# Mutations in a minibinder against holo-[acyl-carrier-protein] synthase

The target is holo-[acyl-carrier-protein] synthase from Hyphomicrobiales.

Target sequence: MILGLGSDLVNVKRIRRSVDGLGERWVNKVLVRGEIERASAWNDAMYIAKLFAAKEACSKALGTGMMNGVHWHDFEIVLPNKAIFSNNALHRLNEISGEARQGYVFLDVFCRNGLAGAIVVISNSRVLR

Starting binder sequence: MEDDEKFFKEIKEATEVLAKLVKGKKISKKKIKKVKKILKRMLDILDNPELIEILRELIRELR

Predicted complex (target, then binder):
Amino acid sequence: MILGLGSDLVNVKRIRRSVDGLGERWVNKVLVRGEIERASAWNDAMYIAKLFAAKEACSKALGTGMMNGVHWHDFEIVLPNKAIFSNNALHRLNEISGEARQGYVFLDVFCRNGLAGAIVVISNSRVLR
Amino acid sequence: MEDDEKFFKEIKEATEVLAKLVKGKKISKKKIKKVKKILKRMLDILDNPELIEILRELIRELR
């Protein structure tokens, strides 16, 4: 059963402008340490855009957005398709998963022509075939 | 010439409609058919086989 669903679209030029204008401090507000360590460079705008879109999609799938205690650092994205929820995002995931507390997060990130997009589905089951 | 921005925006709108449907909100049959078309096209650009299969199941149920 699908418990939540979200998507987002990010213009890489907007991310590049934020990186250029606000620097590493802004990047550190959006990305967690592990994500920065996996980057080829701290200012890799395409990489940051992909993670930004993925985290926005995750927050929408939870039904919260980035508000009411759900923050950018509650999500860690490991490309190509892994999303790790922690803190208040994890608490919200458990809430929507009900008594079983088996919320599975499925992520895809895609990009084309200076755009990064992501889609997230939260389900109470893994697909088995 | 593809209009990738238009397509990605259609994906975003379609997933917003689906999110409402998952929450039990009433969605017209006409809008569901439109969303279904966008989802089928979206499957062509995805790489996660688990997500693709979940979305295929959803598309079957929307009929």
């Amino acid at each position: 059963m699908i418990l939540g669903l979200g998507s987002d679209l990010v213009n890489v030029k907007r991310i590049r402008r934020s990186v250029d204008g606000l620097g590493e401090r802004w990047v550190n507000k959006v990305l967690v340490r592990g994500e920065i360590e996996r980057a080829s460079a701290w200012n890799d705008a395409m990489y940051i855009a992909k993670l930004f879109a993925a985290k926005e999609a995750c927050s929408k799938a939870l039904g919260t957005g980035m508000m009411n205690g759900v923050h950018w650092h509650d999500f860690e994205i490991v490309l190509p398709n892994k999303a790790i929820f922690s803190n208040n995002a994890l608490h919200r995931l458990n809430e929507i998963s009900g008594e079983a507390r088996q919320g599975y997060v499925f992520l895809d990130v895609f990009c084309r022509n200076g755009l990064a997009g992501a889609i997230v589905v939260i389900s109470n089951s893994r697909v088995l075939r | 010439m593809e209009d990738d921005e238009k397509f990605f925006k259609e994906i975003k709108e379609a997933t917003e409609v689906l999110a409402k449907l998952v929450k039990g909100k009433k969605i017209s049959k006409k809008k569901i058919k439109k969303v279904k078309k966008i989802l089928k096209r979206m499957l062509d650009i995805l790489d996660n086989p688990e997500l693709i299969e979940i979305l295929r199941e959803l598309i079957r149920e929307l009929r």

All structures and changes in binding described here are computed predictions rather than measurements.

## F8M+L18I+I45V+E50D

In the starting binder, F8 lies against target L9, F110 and L115, L18 against target L5, and I45 against target F110, while E50 touches target F106 and pairs with R126. With all four mutated, computed binding goes down. M8 and I18 keep their partners, but V45 only grazes target F110 and D50 loses the salt bridge. Either loss, or removal of the aromatic ring, could be responsible.

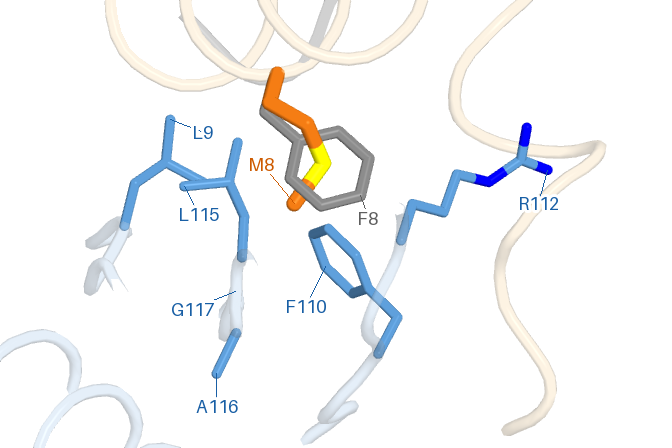
F8M near target L9, F110 and L115, with the old side chain gray, the new one orange and target residues blue. The close-ups each come from a single predicted structure, whose polar contacts are dashed; only those that persist from model to model count as bonds in the text.

## T15V+D47T

Binder T15, on the first helix, contacts target L5, S7 and I119 and hydrogen-bonds to S7. Loop residue D47 bonds through its backbone to target D108, bringing two negative charges together. The predicted effect is positive, and this mutant becomes the working design. V15 fits against target G6, S7 and I119, and T47 retains the backbone bond. Relief of charge repulsion and better nonpolar packing may both contribute.

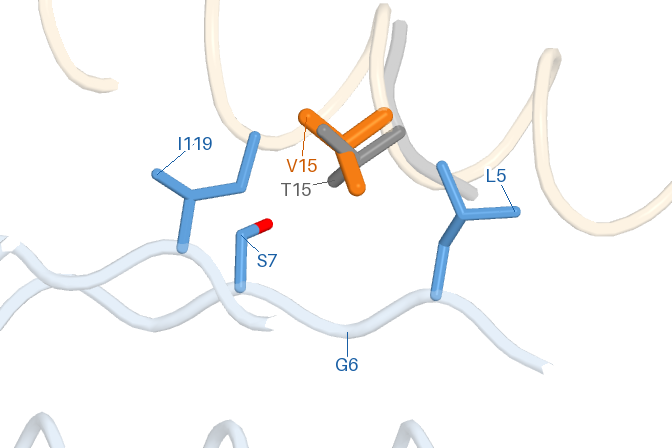
T15V beside target L5, G6, S7 and I119.

## E5K+F8Y+I11M+N48H

Binder E5 and F8 share target L115, I11 brushes target S7 and F110, and N48 hydrogen-bonds to target L107 and D108. The combination is predicted to destabilize the complex greatly. Although M11 gains packing against target F110 and I119, H48 loses the L107 bond, and Y8 trades target C111 for R112. The added hydroxyl may suit this largely nonpolar site poorly.

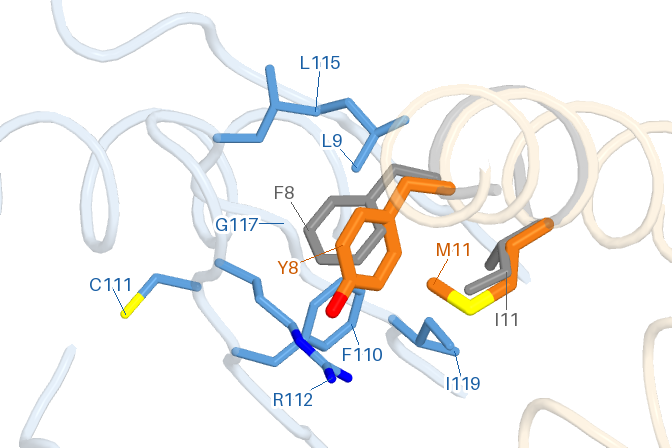
F8Y+I11M among target L9, F110, R112, L115 and I119.

## A19W+I45V

Binder A19 scarcely reaches target L5, and I45 rests on target F110. Computed binding is essentially unchanged, so neither mutation is kept. W19 spreads over target L3, G4 and L5, and V45 still meets F110, but binder V15 and V22 each lose some contact. Gains and losses may cancel.

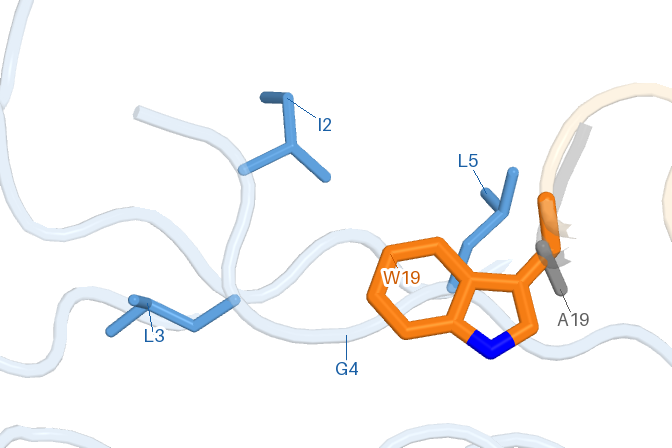
A19W alongside target I2, L3, G4 and L5.

## K12M+N48Q

Binder K12 sits near the like charge of target K60, while N48 contacts target N81 and D108 and bonds to the L107 backbone. The predicted effect is neutral, and the working design stays. M12 lies along target S7, D8 and L9, whereas Q48 gives up the L107 bond, perhaps offsetting the benefit of removing the charge.

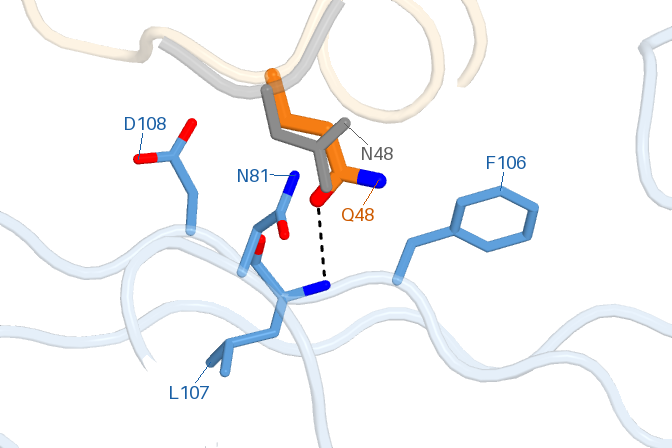
N48Q next to target N81, F106, L107 and D108.

## K9N+L18K+A19G+L51R

Binder K9 skims target L9, L18 and more faintly A19 meet target L5, and L51 nestles among target F106, L107, D108, I119 and V121. These mutations are expected to hurt severely. The binder can no longer be placed reliably, so its new contacts are unknown. Putting charges on two hydrophobic patches is a plausible cause, and glycine may also weaken the helix.

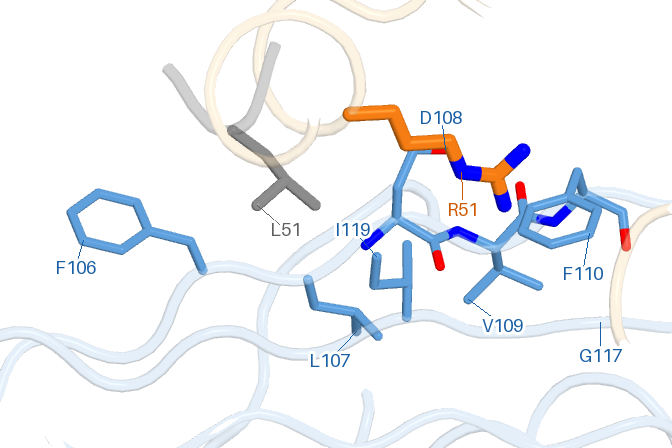
L51R, superimposed on the working design's pose, near target F106, D108, F110 and I119.

## F8H+L55F

Binder F8 is surrounded by target L9, F110, C111 and L115, and L55, on the third helix, touches target I119. Computed binding falls sharply. H8 keeps most of its neighbors and F55 adds target L5 and V121, so contacts alone do not explain the drop. Histidine may be too polar here, or F55 too bulky.

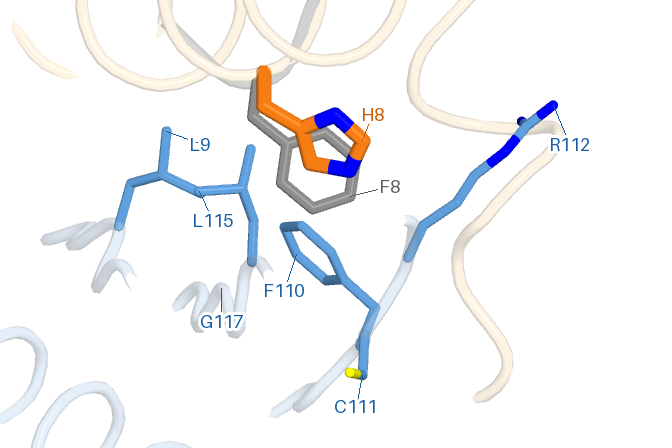
F8H amid target L9, F110, C111 and L115.

## M1Q+V15Y+N48Q+L51Y

Binder M1 lightly touches target N113, V15 faces target G6, S7 and I119, and N48 and L51 adjoin target L107 and D108. This mutant is computed to be highly unfavorable, and no dependable bound structure emerges. Since N48Q is tolerated alongside K12M, suspicion falls on the tyrosines, which may not fit between the helices and the target's strands.

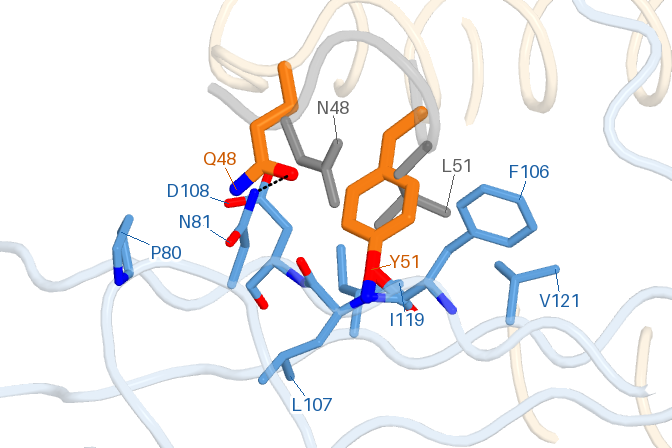
L51Y+N48Q with target N81, F106, L107, D108 and V121.

## V15M+L18V+L46Y+N48Y

On the binder's first helix, V15 meets target G6, S7 and I119, and L18 meets target L5. In its loop, L46 covers target D108, F110 and I119, and N48 bonds to target L107 and D108. The predicted effect is strongly negative. The binder's placement becomes uncertain, possibly because three enlarged side chains crowd the interface.

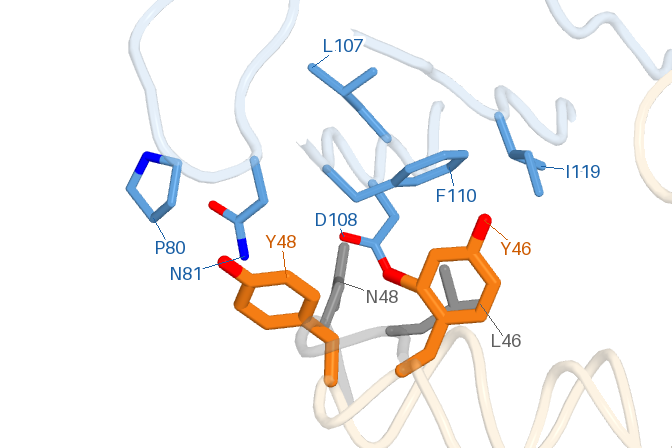
N48Y+L46Y near target N81, D108, F110 and I119.

## V22I+L46V

Binder V22 rests on target I2 and L5, and L46 spans target D108, F110 and I119. The pair is predicted to destabilize the complex. I22 keeps the same partners, but V46 retains only target D108, suggesting that valine is too short to reach the hydrophobic surface.

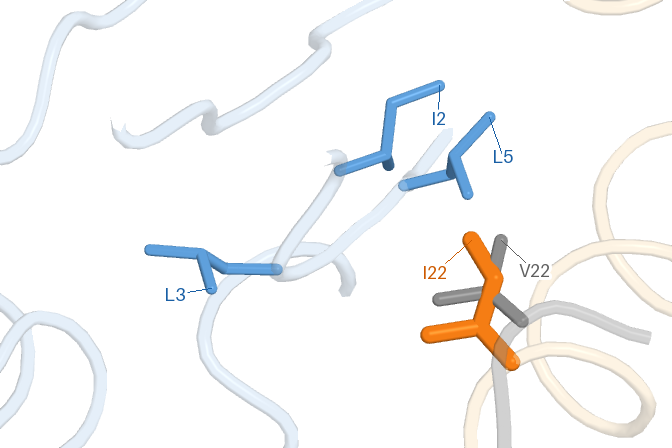
V22I beside target I2, L3 and L5.

## V15A+L46I+I54L+L55V

Binder V15, L46 and L55 converge on target I119, while I54 lies against target F106 and V127. Computed binding declines. L54 adds target V121 and S123, but A15 packs only against target L5, I46 loses target F110, and V55 makes no lasting contact. Thinner hydrophobic packing probably outweighs the gains.

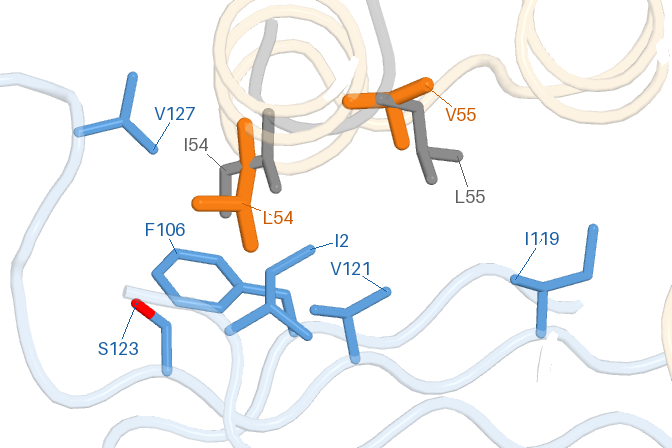
I54L+L55V facing target F106, I119, V121, S123 and V127.

## L18F+T47S

Binder L18 contacts target L5, and the T47 backbone bonds to target D108. The mutations are expected to hurt. Both interactions survive, and binder E50 regains its salt bridge to target R126, so the contacts offer no clear explanation.

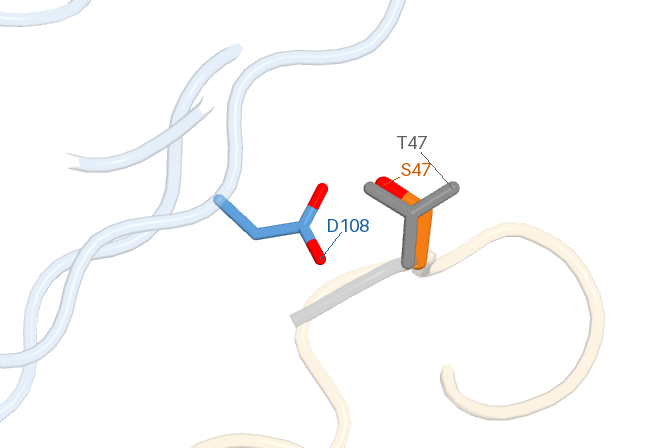
T47S next to target D108.

## K12V+A19W+L51V+E57D

Binder K12 lies near target K60, A19 just reaches target L5, L51 contacts target F106, L107, D108, I119 and V121, and E57 has no stable partner. The set is predicted to stabilize the complex and is carried forward as the working design.

V12 meets target D8, and W19 covers target I2 through L5. V51 keeps target F106 through D108, while binder T47 gains hydrogen bonds to target D108 and the V109 backbone. The smaller V51 may let the loop settle closer, with charge removal and tryptophan packing also helping, but no single mutation can be credited.

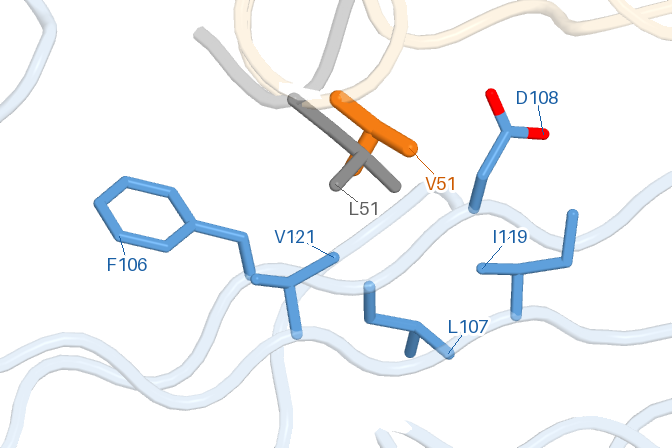
L51V among target F106, L107, D108, I119 and V121.

## L18I+I45F+L46K+N48H

Binder L18 touches target L5, I45 and L46 share target F110, and N48 bonds to target L107 and D108. The change is computed to be unfavorable. F45 adds target R112, but K46 has no steady partner, H48 only grazes target D108, and binder T47 loses its bonds involving backbone atoms. The loop appears to loosen, perhaps because lysine suits the hydrophobic site poorly.

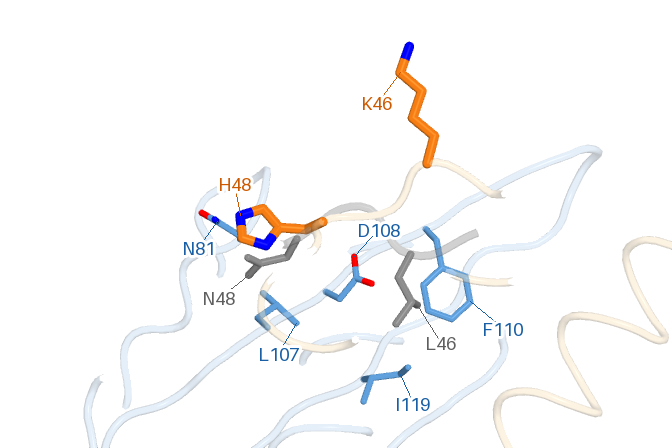
N48H+L46K near target N81, L107, D108, F110 and I119.

## D4Q+L18M+N48Y+V51I

Binder D4 forms a salt bridge with target R112 and a hydrogen bond with N113. Binder L18 meets target L5, and N48 and V51 adjoin target L107 and D108. The predicted effect is negative. I51 reaches target I119 and V121, but Q4 loses both polar interactions, Y48 loses the L107 bond, and binder T47 loses a bond to D108. The extra packing seemingly fails to compensate.

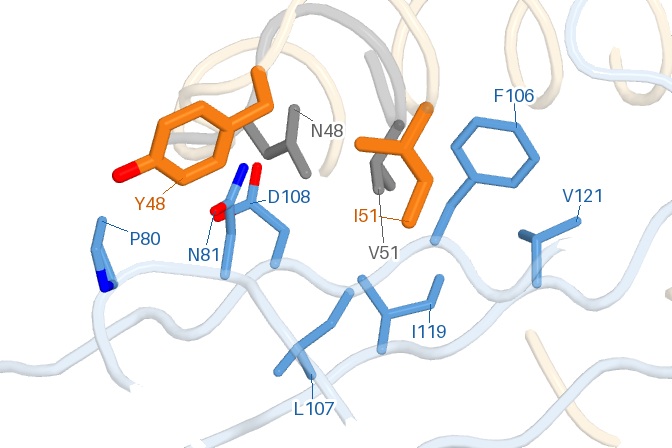
V51I+N48Y with target P80, N81, D108, I119 and V121.

## V22A+I45S

Binder V22 is now in marginal contact with target I2, while I45 still leans on target F110. Computed binding goes down. A22 falls out of contact, S45 hardly reaches target F110, and binder F8 loses target R112. A small polar side chain probably covers the F110 ring poorly.

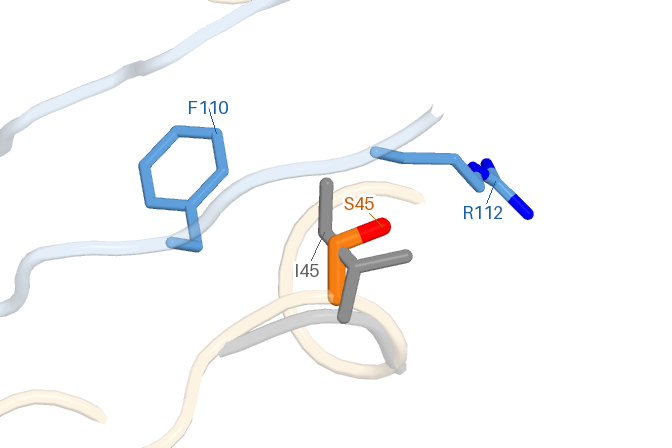
I45S beside target F110 and R112.

## T15V+D47T+K12V+A19W+L51V+E57D

The best design carries these six mutations, and its predicted binding is far better than that of the starting binder.

Final binder sequence: MEDDEKFFKEIVEAVEVLWKLVKGKKISKKKIKKVKKILKRMLDILTNPEVIEILRDLIRELR

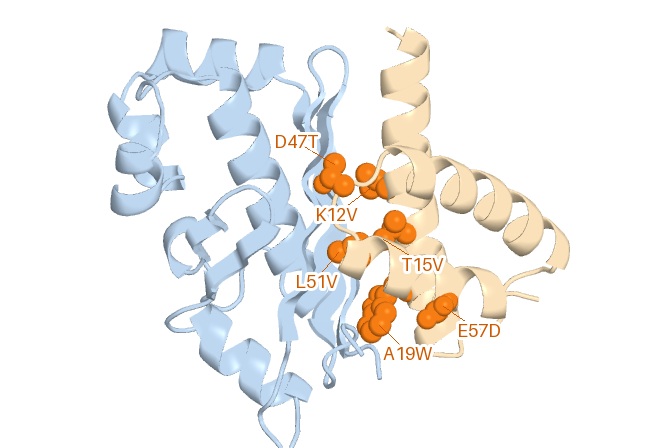
The final complex, with the target pale blue, the binder pale orange and side chains that differ from the start as orange spheres.

The predictions favor a binder that covers the target's strands with hydrophobic side chains of well-matched size. On the first helix, this means phenylalanine at position 8 against target L9, F110 and L115, a compact valine at 15, and leucine at 18 against target L5. There is room for tryptophan at 19 over target I2 through L5. Further along, isoleucine at 45 and leucine at 46 cover target F110, and valine suffices at 51. Because mutations are always combined, these preferences remain inferences.

The favored polar contacts come from binder D4, which engages target R112 and N113, and from T47 and N48, which hydrogen-bond along target L107 to V109. Uncharged residues are preferred at binder positions 12 and 47, near target K60 and D108 respectively. The predictions argue against more polar rings at binder position 8, bulky residues at 15 and 51, aromatic residues at 48, charges at 18, 46 and 51, and side chains at 45 or 46 that leave target F110 uncovered.